Researcher: A loop phenylalanine stands out at this site on acetyl-CoA synthetase from Desulfococcus sp. 4484_242, and the binder is a nanobody.

Target: MKLNLSNADQVRAAFEVIMKNAGKVAPRENIVGTLLSPMVPPGQECIIGMIRDTQFGPVIMFGLGGIFVEVLKDVSFRVAPLADEDIDEMIREIKGYKILTGVRGEKAKDIESIKGVLAKLSEIVIDNPEINELDLNPVIVHEKGLSIVDSRVLIG

Starting nanobody: EVQLQASGGGLVQAGGSLRLSCAASGSNYGIVSHAWYRQSPGKERELVAKSIGRRTIYADSVKGRFTISNDAAKNTVDLQMNSLKPEDTAVYYCNALVISYYPGGFSFRTVWGQGTQVTVSS

Here is the predicted structure of the unmutated complex.
Amino acid sequence: MKLNLSNADQVRAAFEVIMKNAGKVAPRENIVGTLLSPMVPPGQECIIGMIRDTQFGPVIMFGLGGIFVEVLKDVSFRVAPLADEDIDEMIREIKGYKILTGVRGEKAKDIESIKGVLAKLSEIVIDNPEINELDLNPVIVHEKGLSIVDSRVLIG
Amino acid sequence: EVQLQASGGGLVQAGGSLRLSCAASGSNYGIVSHAWYRQSPGKERELVAKSIGRRTIYADSVKGRFTISNDAAKNTVDLQMNSLKPEDTAVYYCNALVISYYPGGFSFRTVWGQGTQVTVSS
Repeated sequence: MKLNLSNADQVRAAFEVIMKNAGKVAPRENIVGTLLSPMVPPGQECIIGMIRDTQFGPVIMFGLGGIFVEVLKDVSFRVAPLADEDIDEMIREIKGYKILTGVRGEKAKDIESIKGVLAKLSEIVIDNPEINELDLNPVIVHEKGLSIVDSRVLIG
Repeated sequence: EVQLQASGGGLVQAGGSLRLSCAASGSNYGIVSHAWYRQSPGKERELVAKSIGRRTIYADSVKGRFTISNDAAKNTVDLQMNSLKPEDTAVYYCNALVISYYPGGFSFRTVWGQGTQVTVSS
């Protein structure tokens, strides 16, 4: 089911789907994914992820998709729980930040919705230590709101 | 595919200093964390220092003497080792948690470099 809701509602819905499916996986099997194939409006592709580190606990990642991540390696990381300052810094720290604010006549993307997803993800991974990896990719950020097109979680 | 290369080891007198460097190469990756481990003969590999973003952790035995840092000019993660003691003699390994990118996704994995010998003589 396609969901294009507020950022906090989208993360909670994705999390609930992920947790509901967690008991269905086989032994490689601790991987649970959400498939979403609906058409979404155009926007800026982003990637949001989490990996649980042995020493630091959950580490949250943010980046723009496509060549920004694959070629330019333009990602930022912060250890959860994320304070507001962590969220602000990790978004502004990427070299592609200007694309989110609007370049050459394009309107700004909804950075506040990105902040909401990061904040909610931080809350979720702190409250659920069984989540070892999480991947929201792609996240399409619109002028208003965002769409989480695909998600994957590794439990264990 | 990402590869790590540690360098900077050698022989040094007790009280001396060494700087180890860890260089990463390859494509389609990002580095989540950097760490230095060491292994003395007959012992298990132990964590020396680790960093993610602005946070760092050190083994108690090296705290205050060793510093892990980024060298943006060299694109390396370094371990500055001061006030070296014979007990610091070990093979030192750098390690990274990496994110590898591919169309449609990414994955996390740990990569180890080959070791560099540090020998501290009394």

Modeller: That is target Phe56, which meets the nanobody's CDR2 loop, while CDR3 lies across strands bearing target Ile51 and Met61. Numbering is sequential along each chain, not by antibody convention. All structures and binding changes here are computed, not measured.

Researcher: What about G53N+R55V? Binder Gly53 has no steady contact, and Arg55 rests against target Phe56 and Val79.

Modeller: Predicted binding is unchanged, so the parent sequence stays. Val55 keeps only Phe56, and Asn53 grazes target Phe77 and Arg78.

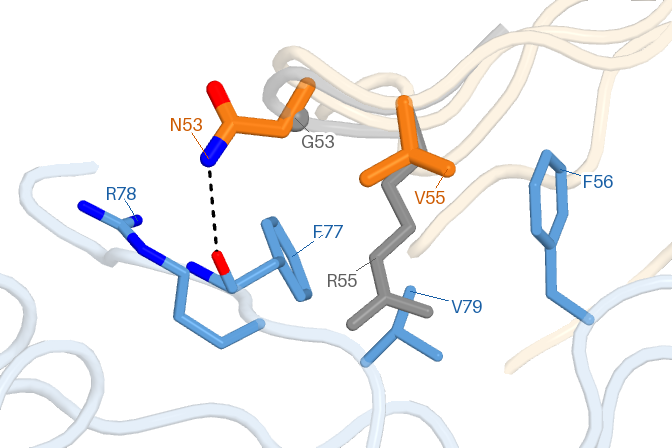
G53N+R55V near target Phe56, Phe77, Arg78 and Val79, with old side chains gray, new ones orange and target residues blue. The close-ups each come from a single predicted structure, whose polar contacts are dashed; the description keeps to bonds found in a majority of the models.

Researcher: And S33T+R55L+T110Y? Besides Arg55, this replaces Ser33, which brushes target Asp53, and Thr110, which has no steady partner.

Modeller: This mutant is predicted to bind far more tightly and becomes the parent sequence. Thr33 meets target Phe56, Leu55 keeps Val79, and Tyr110 hydrogen-bonds to target Asp53 and the Thr54 backbone. Tyrosine's longer reach plausibly helps, but no substitution can be credited alone.

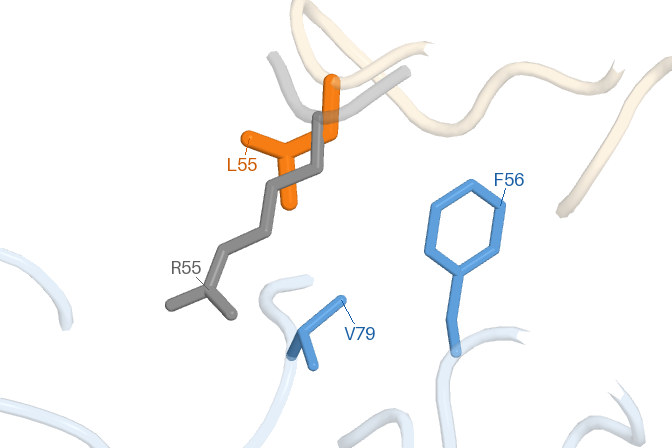
R55L beside target Phe56 and Val79.

Researcher: In G30V+I99V, binder Gly30 starts without a lasting contact, and Ile99 lies against target Met61. What happens?

Modeller: The pair is predicted to boost binding and is carried forward. Val30 reaches target Lys73, Val75 and Phe77. Val99 retains Met61, which binder Phe108 now also touches. Added nonpolar contact at either spot may explain the gain.

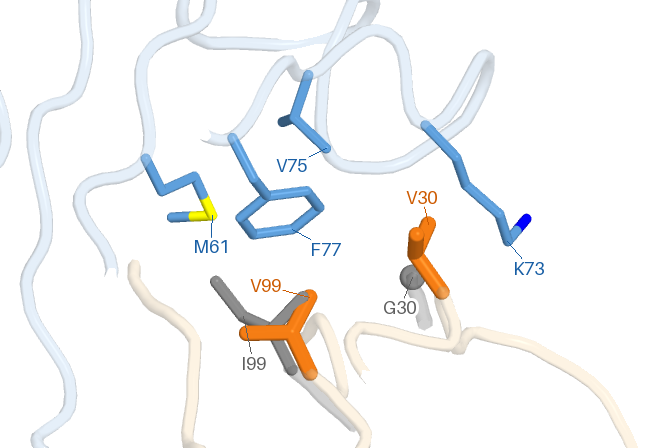
G30V+I99V with target Met61, Lys73, Val75 and Phe77.

Researcher: What of V30G+L97V+F106M? Val30 reverts, Leu97 touches target Ile51, and Phe106 covers target Ile47, Met61, Asp135 and Asn137.

Modeller: It is expected to be a far weaker binder and is dropped. Gly30 loses its patch, Val97 hardly reaches Ile51, and although Met106 contacts Met61, binder Val99 and Phe108 no longer do. Thinner packing in several places probably adds up.

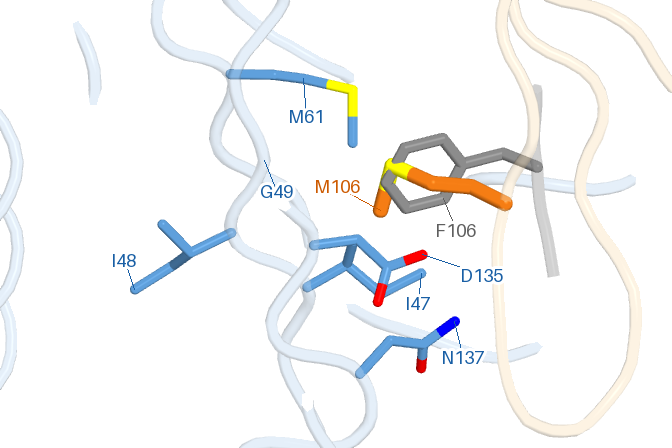
F106M among target Ile47, Met61, Asp135 and Asn137.

Researcher: How does H34A+I52L+Y101F fare? His34 has no steady contact, Ile52 meets target Phe56, Val59 and Val79, and Tyr101 meets target Val69 and Glu70.

Modeller: It is expected to be a stronger binder, and all three substitutions are kept. Ala34 stays out of contact, Leu52 keeps the same partners, and Phe101 sits against target Met61, Val69 and Val75. A ring without a hydroxyl may suit that greasy patch, though its effect is not isolated.

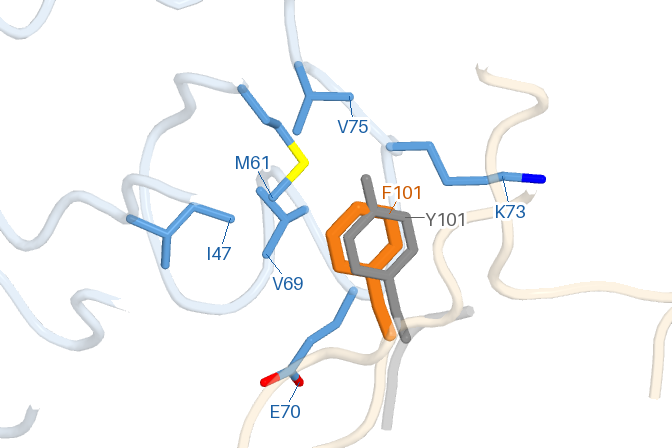
Y101F near target Met61, Val69, Glu70 and Val75.

Researcher: And N28S+Y29F? Both old residues skim target Lys73, and Asn28 also skims Glu70.

Modeller: Modelled binding holds level, so neither is kept. Ser28 hydrogen-bonds to the Glu70 backbone, perhaps merely replacing a bond to water.

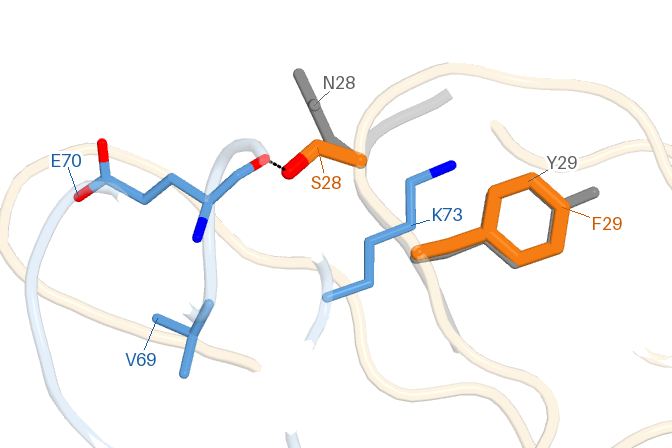
N28S+Y29F beside target Val69, Glu70 and Lys73.

Researcher: What about N28S+Y29F+S107R, which also replaces the unengaged binder Ser107?

Modeller: Again no real change is predicted. Ser28 makes the same bond, and Arg107 finds no steady partner.

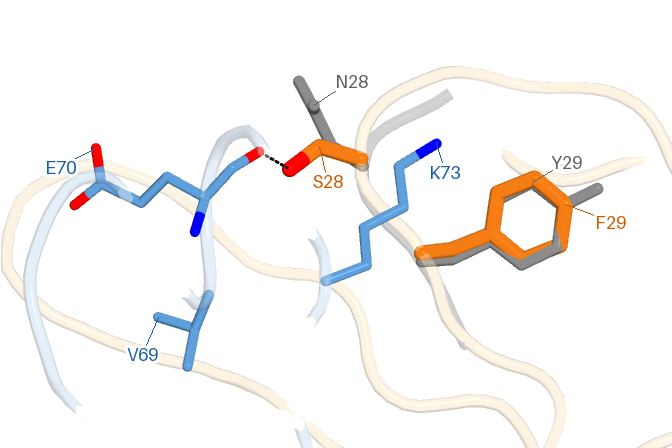
N28S+Y29F in this mutant, with target Val69, Glu70 and Lys73.

Researcher: V30E+I31L+P103R alters Val30 on its patch, plus Ile31 and Pro103, which graze target Phe77 and Glu70 respectively. The result?

Modeller: It is predicted to bind about as tightly as the parent sequence, which stays. Glu30 keeps only target Val75, while Leu31 and Arg103 remain marginal. Valine's broader contact is apparently dispensable here.

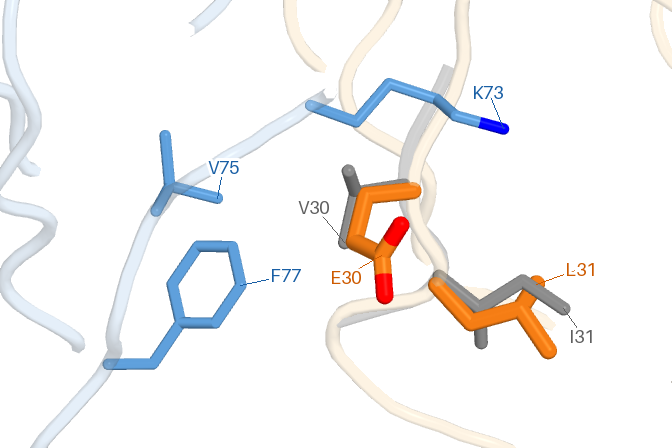
V30E+I31L against target Lys73, Val75 and Phe77.

Researcher: And L97W+V99I+Y110H? Leu97 touches target Ile51, Val99 touches target Met61 and Phe77, and Tyr110 hydrogen-bonds to target Asp53.

Modeller: These substitutions are predicted to diminish binding and are discarded. Trp97 and Ile99 keep those partners, but His110 loses the bond, and binder Phe108 leaves Met61. The missing bond or crowding from larger side chains could be responsible.

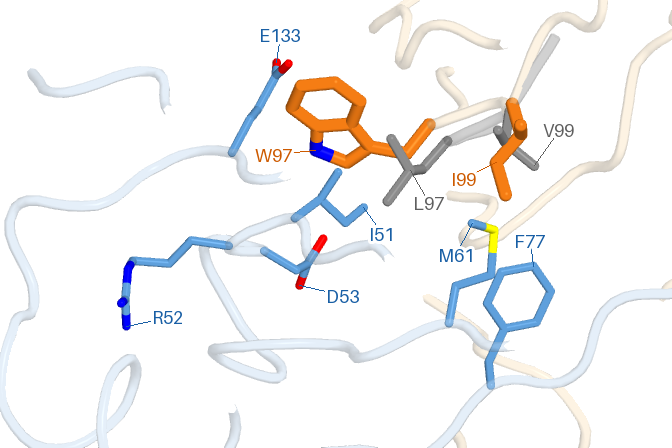
L97W+V99I near target Ile51, Met61 and Phe77.

Researcher: What does T33Y+K50M+L55I do? All three old residues touch target Phe56, and Lys50 also makes a salt bridge with target Asp53 and a hydrogen bond to Gln55.

Modeller: The mutant is predicted to bind more weakly, so it is set aside. Met50 makes neither polar link, and binder Leu47 and Ile57 lose Gln55. Tyr33 hydrogen-bonds to Asp53, and Ile55 keeps leucine's contacts. A neutral hydrogen bond may be a poor replacement for the charge pair.

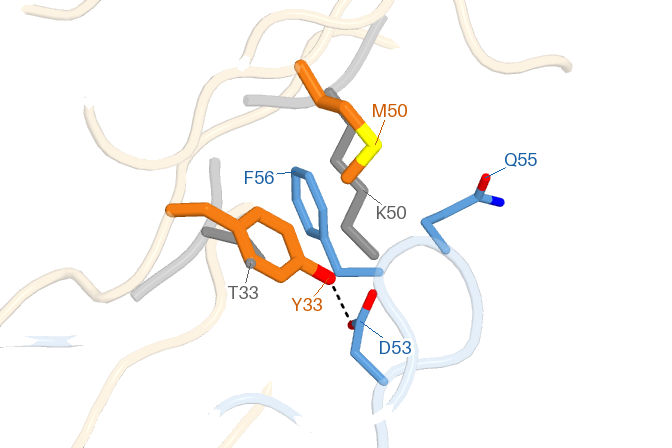
T33Y+K50M with target Asp53, Gln55 and Phe56.

Researcher: How about Y29F+V30S+F106Y? Tyr29 brushes target Lys73, Val30 holds its patch, and Phe106 now covers target Ile47, Gly49, Met61 and Asp135.

Modeller: Expected binding is much the same, and the parent sequence stands. Phe29 and Ser30 only skim Lys73. Tyr106 preserves most ring contacts and hydrogen-bonds to Asp135, so either aromatic seems to fit.

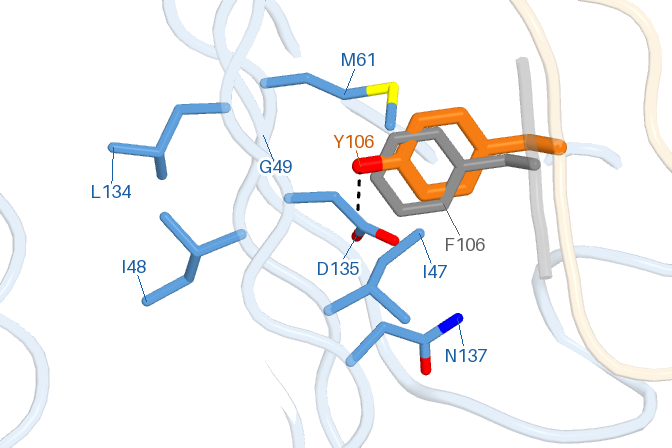
F106Y among target Ile47, Gly49, Met61 and Asp135.

Researcher: And N28D+L55I+F108L? Asn28 grazes target Glu70 and Lys73, Leu55 meets target Phe56 and Val79, and Phe108 spans target Met50, Ile51, Met61 and Glu133.

Modeller: A weaker binder is expected, so nothing is kept. Asp28 stays marginal and Ile55 retains its partners, but Leu108 loses Met50 and Met61, and binder Leu97, Val99 and Phe106 each shed contact. The ring may support the surrounding CDR3 packing, although L55I also appears in another mutant predicted to be weaker.

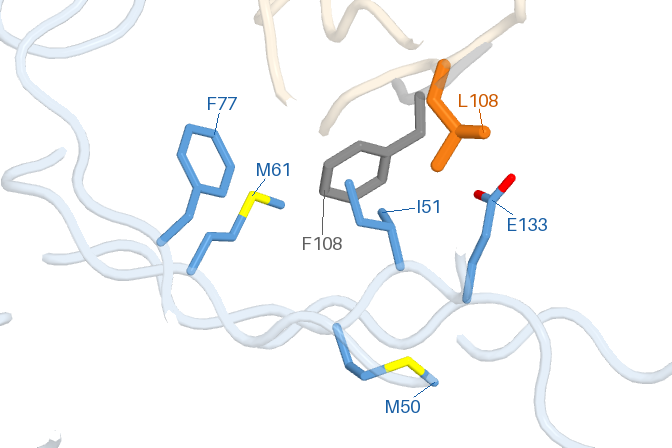
F108L beside target Met50, Ile51, Met61 and Glu133.

Researcher: What about L52I+F106Y? Leu52 sits against target Phe56, Val59 and Val79, and Phe106 against the strands around target Met61.

Modeller: No appreciable shift in binding is predicted, leaving the parent sequence in place. Ile52 has the same partners, and Tyr106 again bonds to target Asp135. Both swaps look conservative enough to be tolerated.

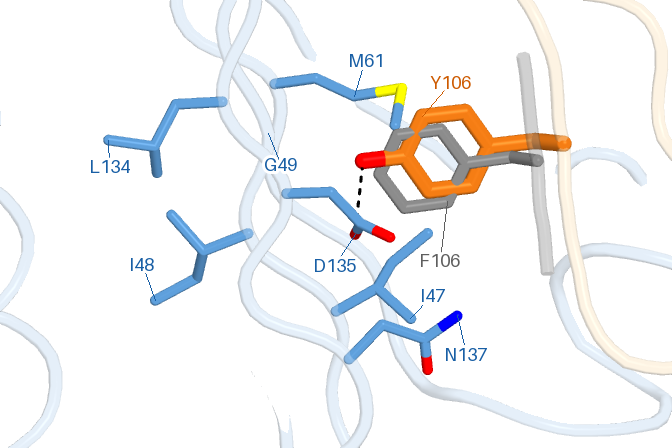
F106Y near target Ile47, Met61, Asp135 and Asn137.

Researcher: And N28S+G105S? Asn28 lightly touches target Glu70 and Lys73, as Gly105 does target Asn137.

Modeller: Predicted binding stays level, and neither is adopted. Both serines remain peripheral, and a new backbone hydrogen bond from binder Gly104 to Asn137 brings no evident benefit.

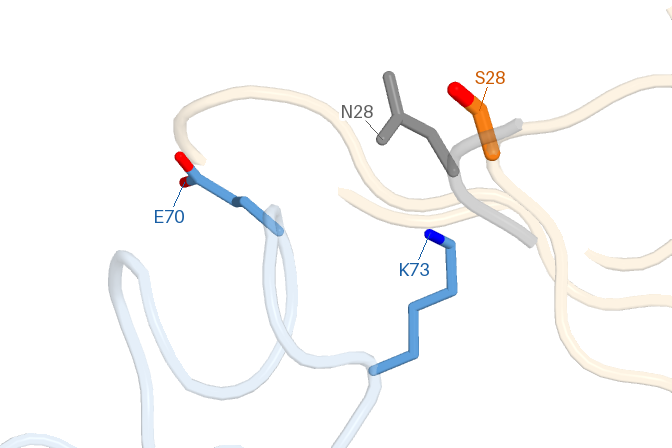
N28S beside target Glu70 and Lys73.

Researcher: What happens with F101N+Y102L+F106Y? Phe101 contacts target Met61, Val69 and Val75, Tyr102 brushes target Glu70, and Phe106 lies on the strands as before.

Modeller: The combination is predicted to diminish binding and is rejected. Asn101 trades those partners for target Val71, Leu102 has no steady contact, and Tyr106 bonds to target Asp135. Since F106Y is tolerated elsewhere, losing the Phe101 ring is the likelier cause, though Y102L may contribute.

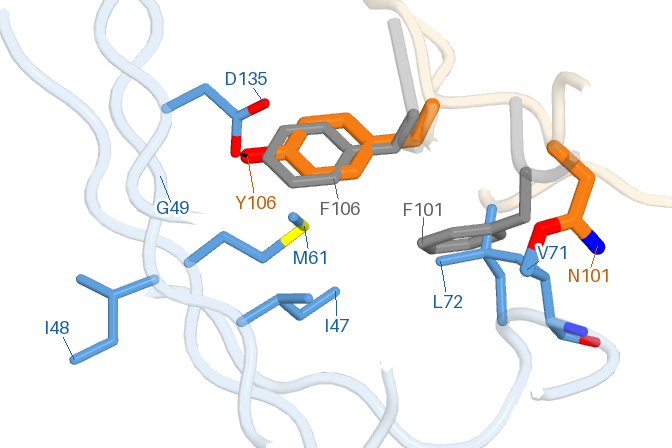
F101N+F106Y with target Ile47, Met61, Val71 and Asp135.

Researcher: Which design comes out best overall?

Modeller: The one carrying G30V+S33T+H34A+I52L+R55L+I99V+Y101F+T110Y. It is predicted to bind far more tightly than the starting nanobody, with a confidently modelled interface.

Final nanobody: EVQLQASGGGLVQAGGSLRLSCAASGSNYVIVTAAWYRQSPGKERELVAKSLGRLTIYADSVKGRFTISNDAAKNTVDLQMNSLKPEDTAVYYCNALVVSFYPGGFSFRYVWGQGTQVTVSS

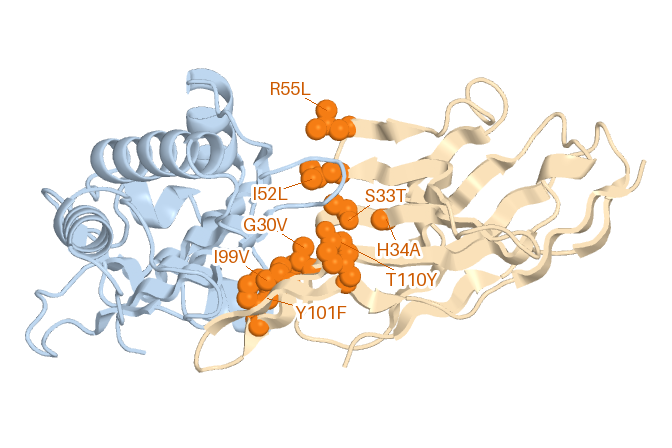
The final complex, with the target pale blue, the binder pale orange and side chains that differ from the start as orange spheres.

Researcher: So what does this target want from a binder?

Modeller: The predictions favor broad nonpolar coverage around target Ile51 and Met61: aromatic rings at binder positions 101, 106 and 108, with modest aliphatic side chains at 97 and 99. Around target Phe56 and Val79, they favor Thr33 and aliphatic residues at 52 and 55, while target Asp53 suits a positive charge at 50 and a long hydrogen-bond donor such as Tyr110.

They disfavor replacing those rings with non-aromatic side chains, greatly resizing position 97, or removing the links to Asp53, though each lesson comes from combined substitutions. Extra hydrogen bonds at the rim, as from position 28, bring no predicted gain.